An isoleucine on a β-strand, flanked by helices rich in nonpolar residues, marked the centre of the site on the target, an SDR family oxidoreductase from the Terrabacteria group. The binder was a 74-residue minibinder. Every structure and outcome described here was computed, and none was measured.

Target sequence: MPSAYFVTAALIPGMVKHGSGSIINISSMSGKIGMPGGAAYGATKAALSSMTQSWAAELADAGIRVNAVAPGPVYTAVQDPSVTAAIGDSTALKRAAQPEEIADSIAFLASDRASYITGAILSVDGGRTAI

Starting binder sequence: EEYYDADGEVVFDPDPKNPEVVISVIDFGQGPEVLYQPKPAEDDPDFYELTVVYKDENGNPVEIKVRIRKEDLQ

Co-folded model of the target and the binder:
Amino acid sequence: MPSAYFVTAALIPGMVKHGSGSIINISSMSGKIGMPGGAAYGATKAALSSMTQSWAAELADAGIRVNAVAPGPVYTAVQDPSVTAAIGDSTALKRAAQPEEIADSIAFLASDRASYITGAILSVDGGRTAI
Amino acid sequence: EEYYDADGEVVFDPDPKNPEVVISVIDFGQGPEVLYQPKPAEDDPDFYELTVVYKDENGNPVEIKVRIRKEDLQ
Repeated sequence: MPSAYFVTAALIPGMVKHGSGSIINISSMSGKIGMPGGAAYGATKAALSSMTQSWAAELADAGIRVNAVAPGPVYTAVQDPSVTAAIGDSTALKRAAQPEEIADSIAFLASDRASYITGAILSVDGGRTAI
Repeated sequence: EEYYDADGEVVFDPDPKNPEVVISVIDFGQGPEVLYQPKPAEDDPDFYELTVVYKDENGNPVEIKVRIRKEDLQ
């Protein structure tokens, strides 16, 4: 927790001087729902989600938005796709995401099109945490 | 404290022409903590891009390429 705070704090003076900015933290669906074997990881990601909201409140007057993306299962080249697909079956969309689907959500939150979005924890998990 | 990108470079970039976007991977000691700033895309002058790596709950790396159209950061 302290190292995450200090990492963000080191960047804040430059963003404040510029008068604008967007910080996107990478959380996880396991910070919102319990996952077997992932208690420490989930607690870490829940804490990050809470810190996202606090930073959004603290930095808003400097023109800085702070949000998080909470990804669900994602296909990657290094993971067995059958394992990823099995986890994806638990989502409302019944599939895992392609990496680009997570990336597009990050790009949106970074953009001026998200100008009124701050403090949000955006679930990008095929609806897993809605069900 | 010093902050580094995935290549070990200091992430704080004072260039006023770079986008004011930071993507953070913060794992509270569960892995590397990395801050990413977009750089102009090599293949398309209309985009910034960066490759973000984070670890899922099983410790497996997830690599995503984020592309941000420059006009969307006006």

Initially, the binder's first strand paired with target S22 and I24 and with the central isoleucine, target I26. Its fourth strand lay against the target helix bearing A103, I106 and A107. Each round mutated the parent, the best binder up to that point.

In round 1, I26->V and K55->M left predicted affinity essentially unchanged, and the parent was kept. The shorter valine on the first strand still touched target L48, gave up target A4 and W55, and made a backbone hydrogen bond to target K45. Binder position 55 held target Y41 through its backbone with either side chain.

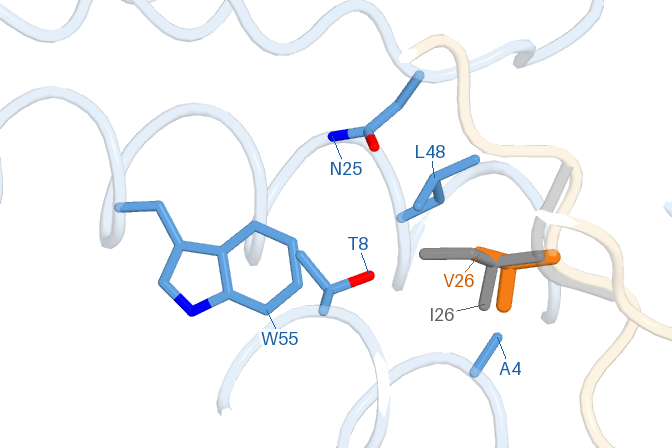
I26->V beside target A4, L48 and W55, with the old side chain gray, the new one orange and target residues blue. The close-ups each come from a single predicted structure, whose polar contacts are dashed; some don't hold up in repeat predictions, and the text doesn't count them.

Round 2 combined Y3->I, I64->D and Q74->K, which were expected to reduce affinity greatly. The variant could not be placed reliably. Binder I64 had nestled among target P99, I102 and A103, where a charge would probably be costly, although binder Y3 and Q74 had also contacted the target.

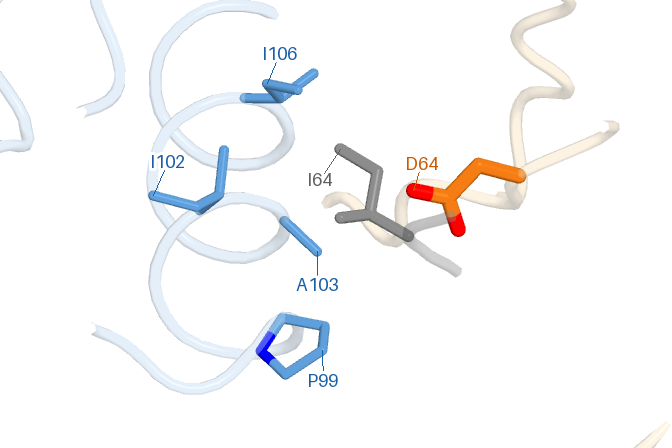
I64->D, overlaid on the parent's pose, near target P99, I102, A103 and I106.

With I26->V and F28->D, the round 3 variant was more likely to bind, by the model, and became the parent. The pose shifted, and binder V26 paired its backbone with target I26. The loop phenylalanine had touched target M1, A4, T44, L48 and M51, whereas the aspartate lay against target M29. Binder E57 gained a salt bridge to target R128, while binder D27 lost one to target K45. Longer strand pairing may have outweighed the lost nonpolar packing, but neither mutation was tested alone.

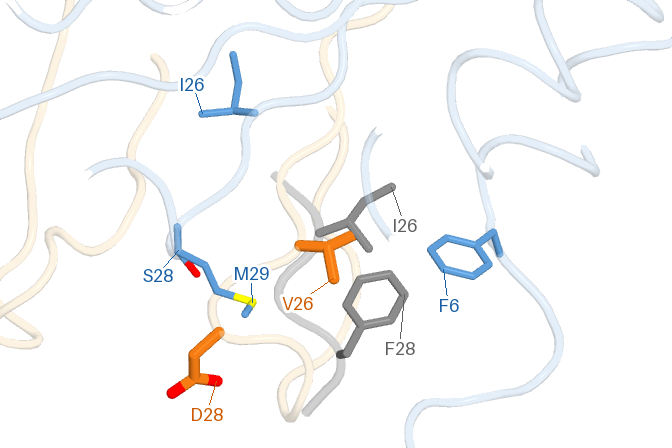
F28->D and I26->V near target I26, S28 and M29, with the old binder overlaid on the new pose.

F12->L, E33->W and Y54->R, in round 4, made binding far less likely, by the model, and were discarded. No dependable pose emerged. Binder F12 had touched target L11, binder E33 had hydrogen-bonded to target V7 and T8, and binder Y54 had covered target I26 and P71. Tryptophan cannot accept hydrogen bonds as glutamate does, and arginine suits a nonpolar patch poorly, so either may have contributed.

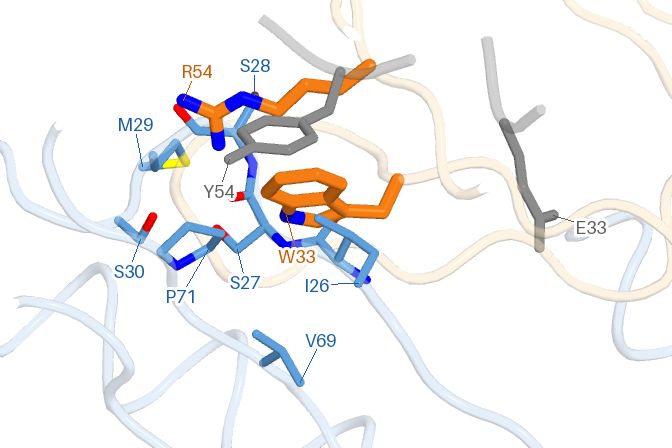
E33->W and Y54->R, overlaid on the parent's pose, with target I26, M29 and P71.

Round 5 introduced N18->V, E20->P and E63->T, with no appreciable change in expected affinity, so the parent stood. The loop proline traded a hydrogen bond to target H18 for broader packing on target M15, H18, S20 and G21. Binder positions 18 and 63 made little or no contact.

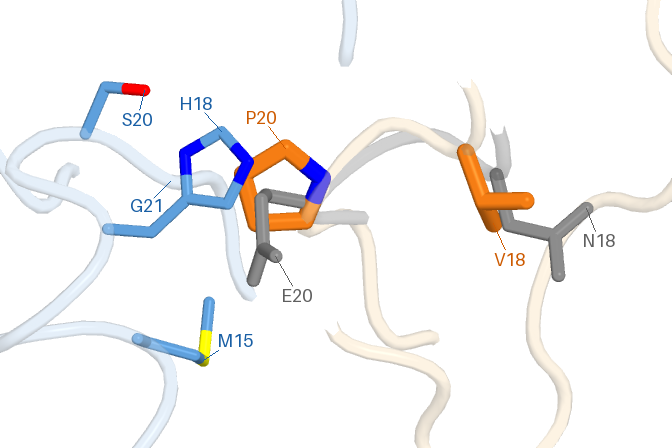
E20->P and N18->V, with target M15, H18, S20 and G21.

In round 6, D27->G, E33->Q and L35->P were expected to reduce affinity and were dropped. Both second-strand positions let go of the target helix carrying V7 and T8, and a new backbone bond from binder G27 to target M1 apparently did not compensate. Proline lacks an amide hydrogen and may have distorted the strand.

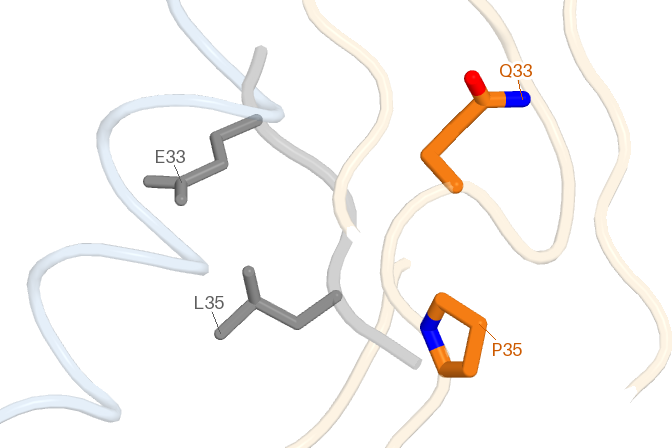
E33->Q and L35->P, with the old binder overlaid on the new pose and no target residue close enough to draw.

Round 7 brought P16->D, E20->P and I68->L, which together were expected to enhance affinity and were carried forward. Binder P20 rested on target H18 and G21 and kept the backbone bond to target S22. Binder L68 touched target A107 as isoleucine had, and binder D16 had no stable contact. Binder D27 also gained a salt bridge to target K32. Since E20->P had appeared in the neutral round 5, the gain could not be assigned to it alone.

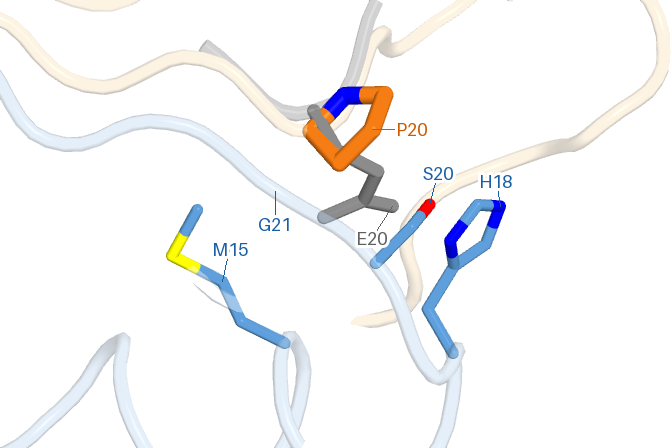
E20->P beside target M15, H18, S20 and G21.

The round 8 variant, carrying P20->S and L73->N, was less likely to bind, by the model, and was set aside. Serine replaced the proline's packing with hydrogen bonds to target H18 and S20, while asparagine loosened the leucine's hold on target A110. These loop positions may be better served by nonpolar contact.

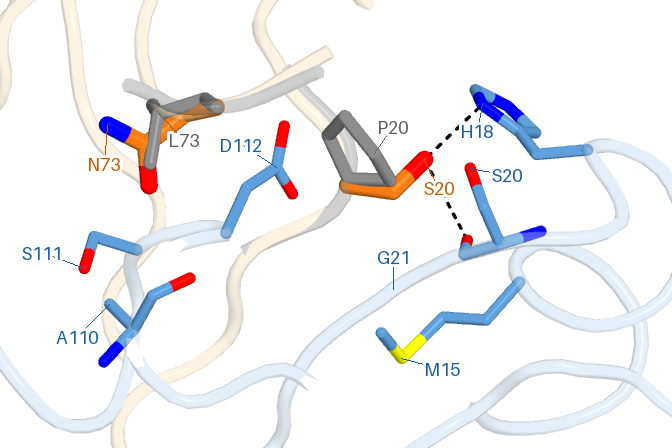
P20->S and L73->N, with target H18, S20, A110 and D112.

In round 9, N18->V with S24->I lowered predicted affinity, leaving the parent in place. Binder S24 had formed backbone bonds with target I24 and I26 and a hydrogen bond to target N25. Isoleucine lost all three and leaned on target I26 and I106 in a shifted pose. Binder position 18 stayed out of contact.

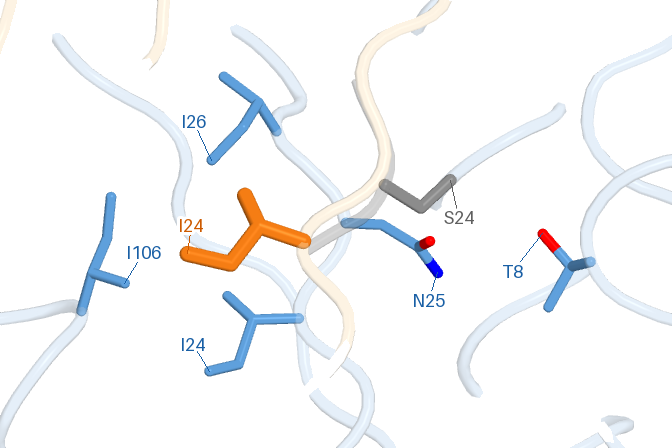
S24->I among target I24, N25, I26 and I106.

Round 10 paired S24->I with K65->T, was expected to reduce affinity, and was not retained. The same bonds disappeared, and binder V21 replaced binder P20 as the partner of target S22, suggesting that the strand had slipped. Binder position 65 only grazed target A103 in either form.

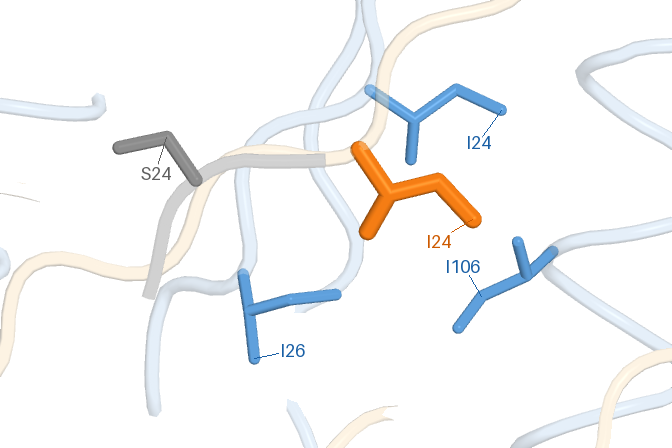
S24->I near target I24, I26 and I106, with the old binder overlaid on the new pose.

Y4->R and S24->I, in round 11, gave a binder less likely to bind, by the model, and the parent remained. Neither residue at binder position 4 made lasting contact, while the first strand again lost its bonds to target I24, N25 and I26.

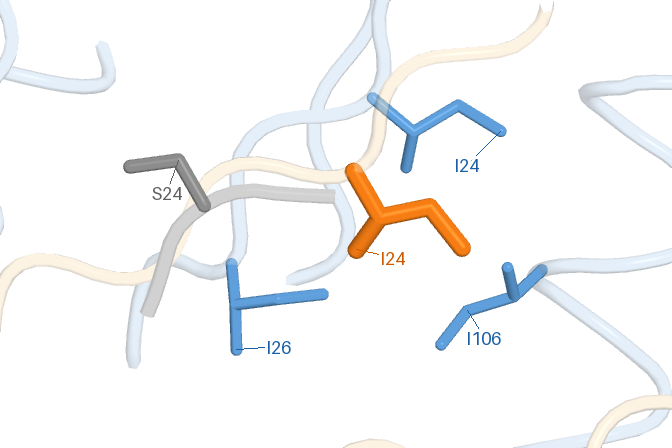
S24->I with target I24, I26 and I106, the old binder being overlaid on the new pose.

For round 12, N18->V, S24->I and E63->T were expected to reduce affinity and were not adopted. The isoleucine merely brushed target I24 and I26, and binder V26 lost target S28 and L48. The other two mutations had been tolerated in round 5, which pointed to S24->I, the mutation shared by rounds 9 to 12.

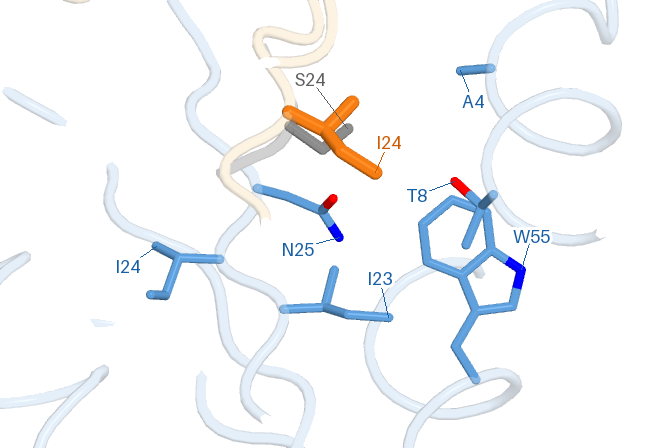
S24->I near target I23, I24 and N25.

Round 13 tested V10->I and F12->Y, and predicted affinity held steady, as did the parent. The tyrosine ring kept target L11 and M15 but left target G14 and H18, while binder I10 lost the valine's marginal contact. New packing of binder Y3 on target A10 and L11 may have offset this.

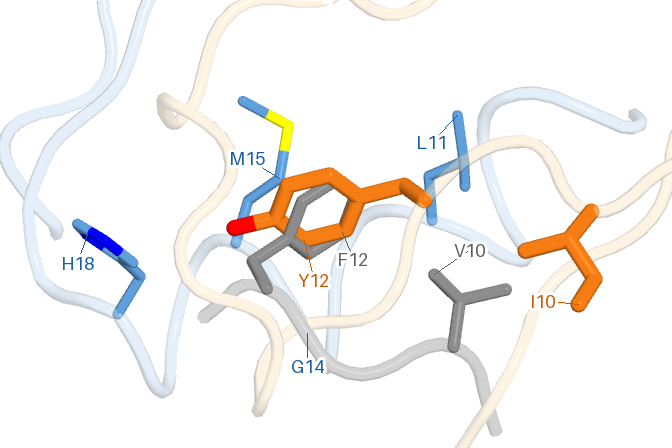
F12->Y and V10->I near target L11, G14, M15 and H18, with the old binder overlaid on the new pose.

With V66->L and Q74->H, the round 14 variant was about as likely to bind as the parent, by the model, and did not replace it. Leucine preserved the packing on target A103 and I106. The terminal histidine added hydrogen bonds to target S20 and D112, but such bonds may be worth little at a flexible chain end.

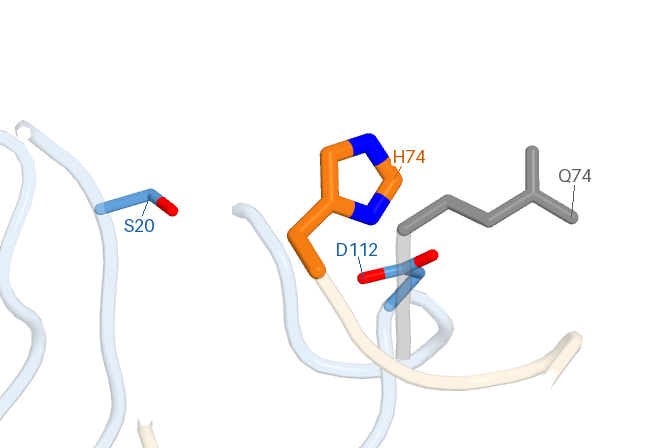
Q74->H with target S20 and D112.

In round 15, S24->V and K55->I were expected to reduce affinity and were left behind. Valine, like isoleucine, touched target I26 but lost the strand's hydrogen bonds as the pose moved. Binder position 55 exchanged backbone bonds with target S28 and M29 for one with target Y41. Branched residues usually suit strands, so position 24 probably needed serine's small size or its hydroxyl.

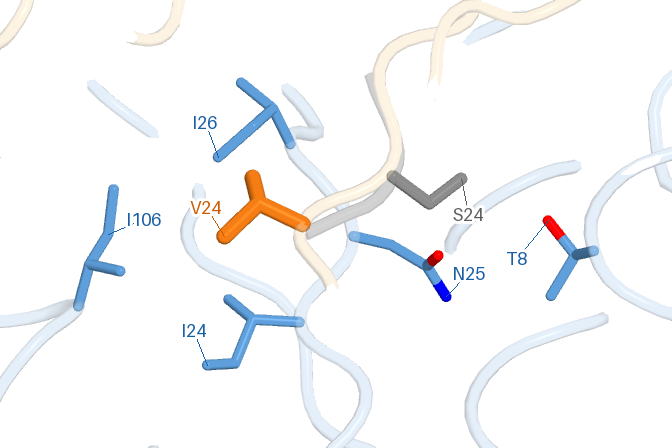
S24->V among target I24, N25, I26 and I106.

R67->E and L68->N, in round 16, sharply lowered predicted affinity and were rejected. Binder position 67 stayed peripheral, but the polar asparagine abandoned target A107, plausibly loosening the end of the fourth strand. Binder D72 lost its backbone bond to target D112, and binder D27 its salt bridge to target K32.

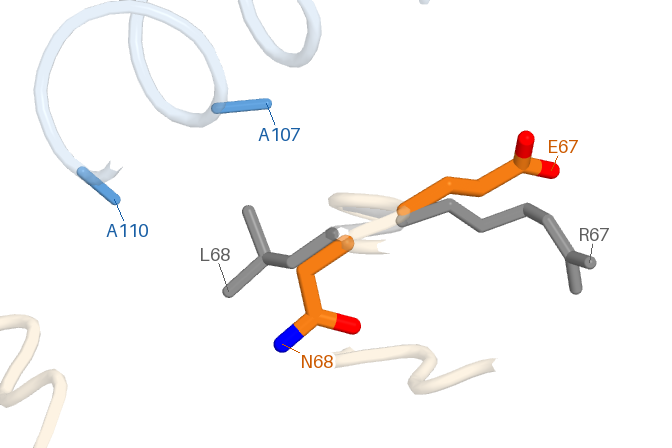
L68->N and R67->E near target A107 and A110.

Round 17 combined V25->L and Y54->E, making binding much less likely, by the model, so the parent was retained. Leucine packed more closely on target I26, but the third-strand glutamate left target I26 and P71 to hydrogen-bond with target S28, M29 and S30. In the shifted pose, binder D27 and D28 lost bonds to that same stretch, suggesting that the glutamate had displaced them.

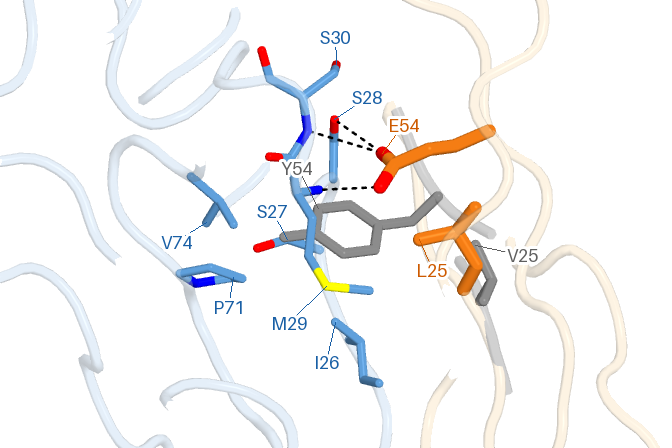
Y54->E and V25->L, with target I26, S28, M29, S30 and P71.

The best design overall came from round 7 and carried P16->D, E20->P, I26->V, F28->D and I68->L. It was far more likely to bind than the starting design, by the model, and its interface was predicted with confidence.

Final binder sequence: EEYYDADGEVVFDPDDKNPPVVISVVDDGQGPEVLYQPKPAEDDPDFYELTVVYKDENGNPVEIKVRLRKEDLQ

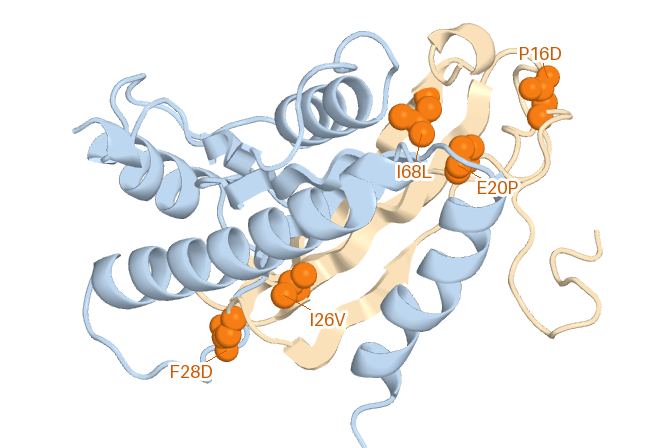
The final complex, with the target pale blue, the binder pale orange and side chains differing from the start as orange spheres.

Overall, the predictions favored continuous backbone pairing of binder positions 20 to 28 with target S22 to S28, including a small serine at 24 beside target N25. They favored aspartates at binder 27 and 28, facing target S30 and K32, and an aromatic ring at binder 54 over target I26 and P71. Nonpolar side chains at binder 64, 66, 68 and 73 suited the target surface from P99 to A110, as did binder F12, V22 and L35 along target V7 to M15. The predictions disfavored variants with branched residues at binder 24, proline at 35, or polar and charged replacements at 54, 64, 68 and 73, although each of these was tested only alongside other mutations.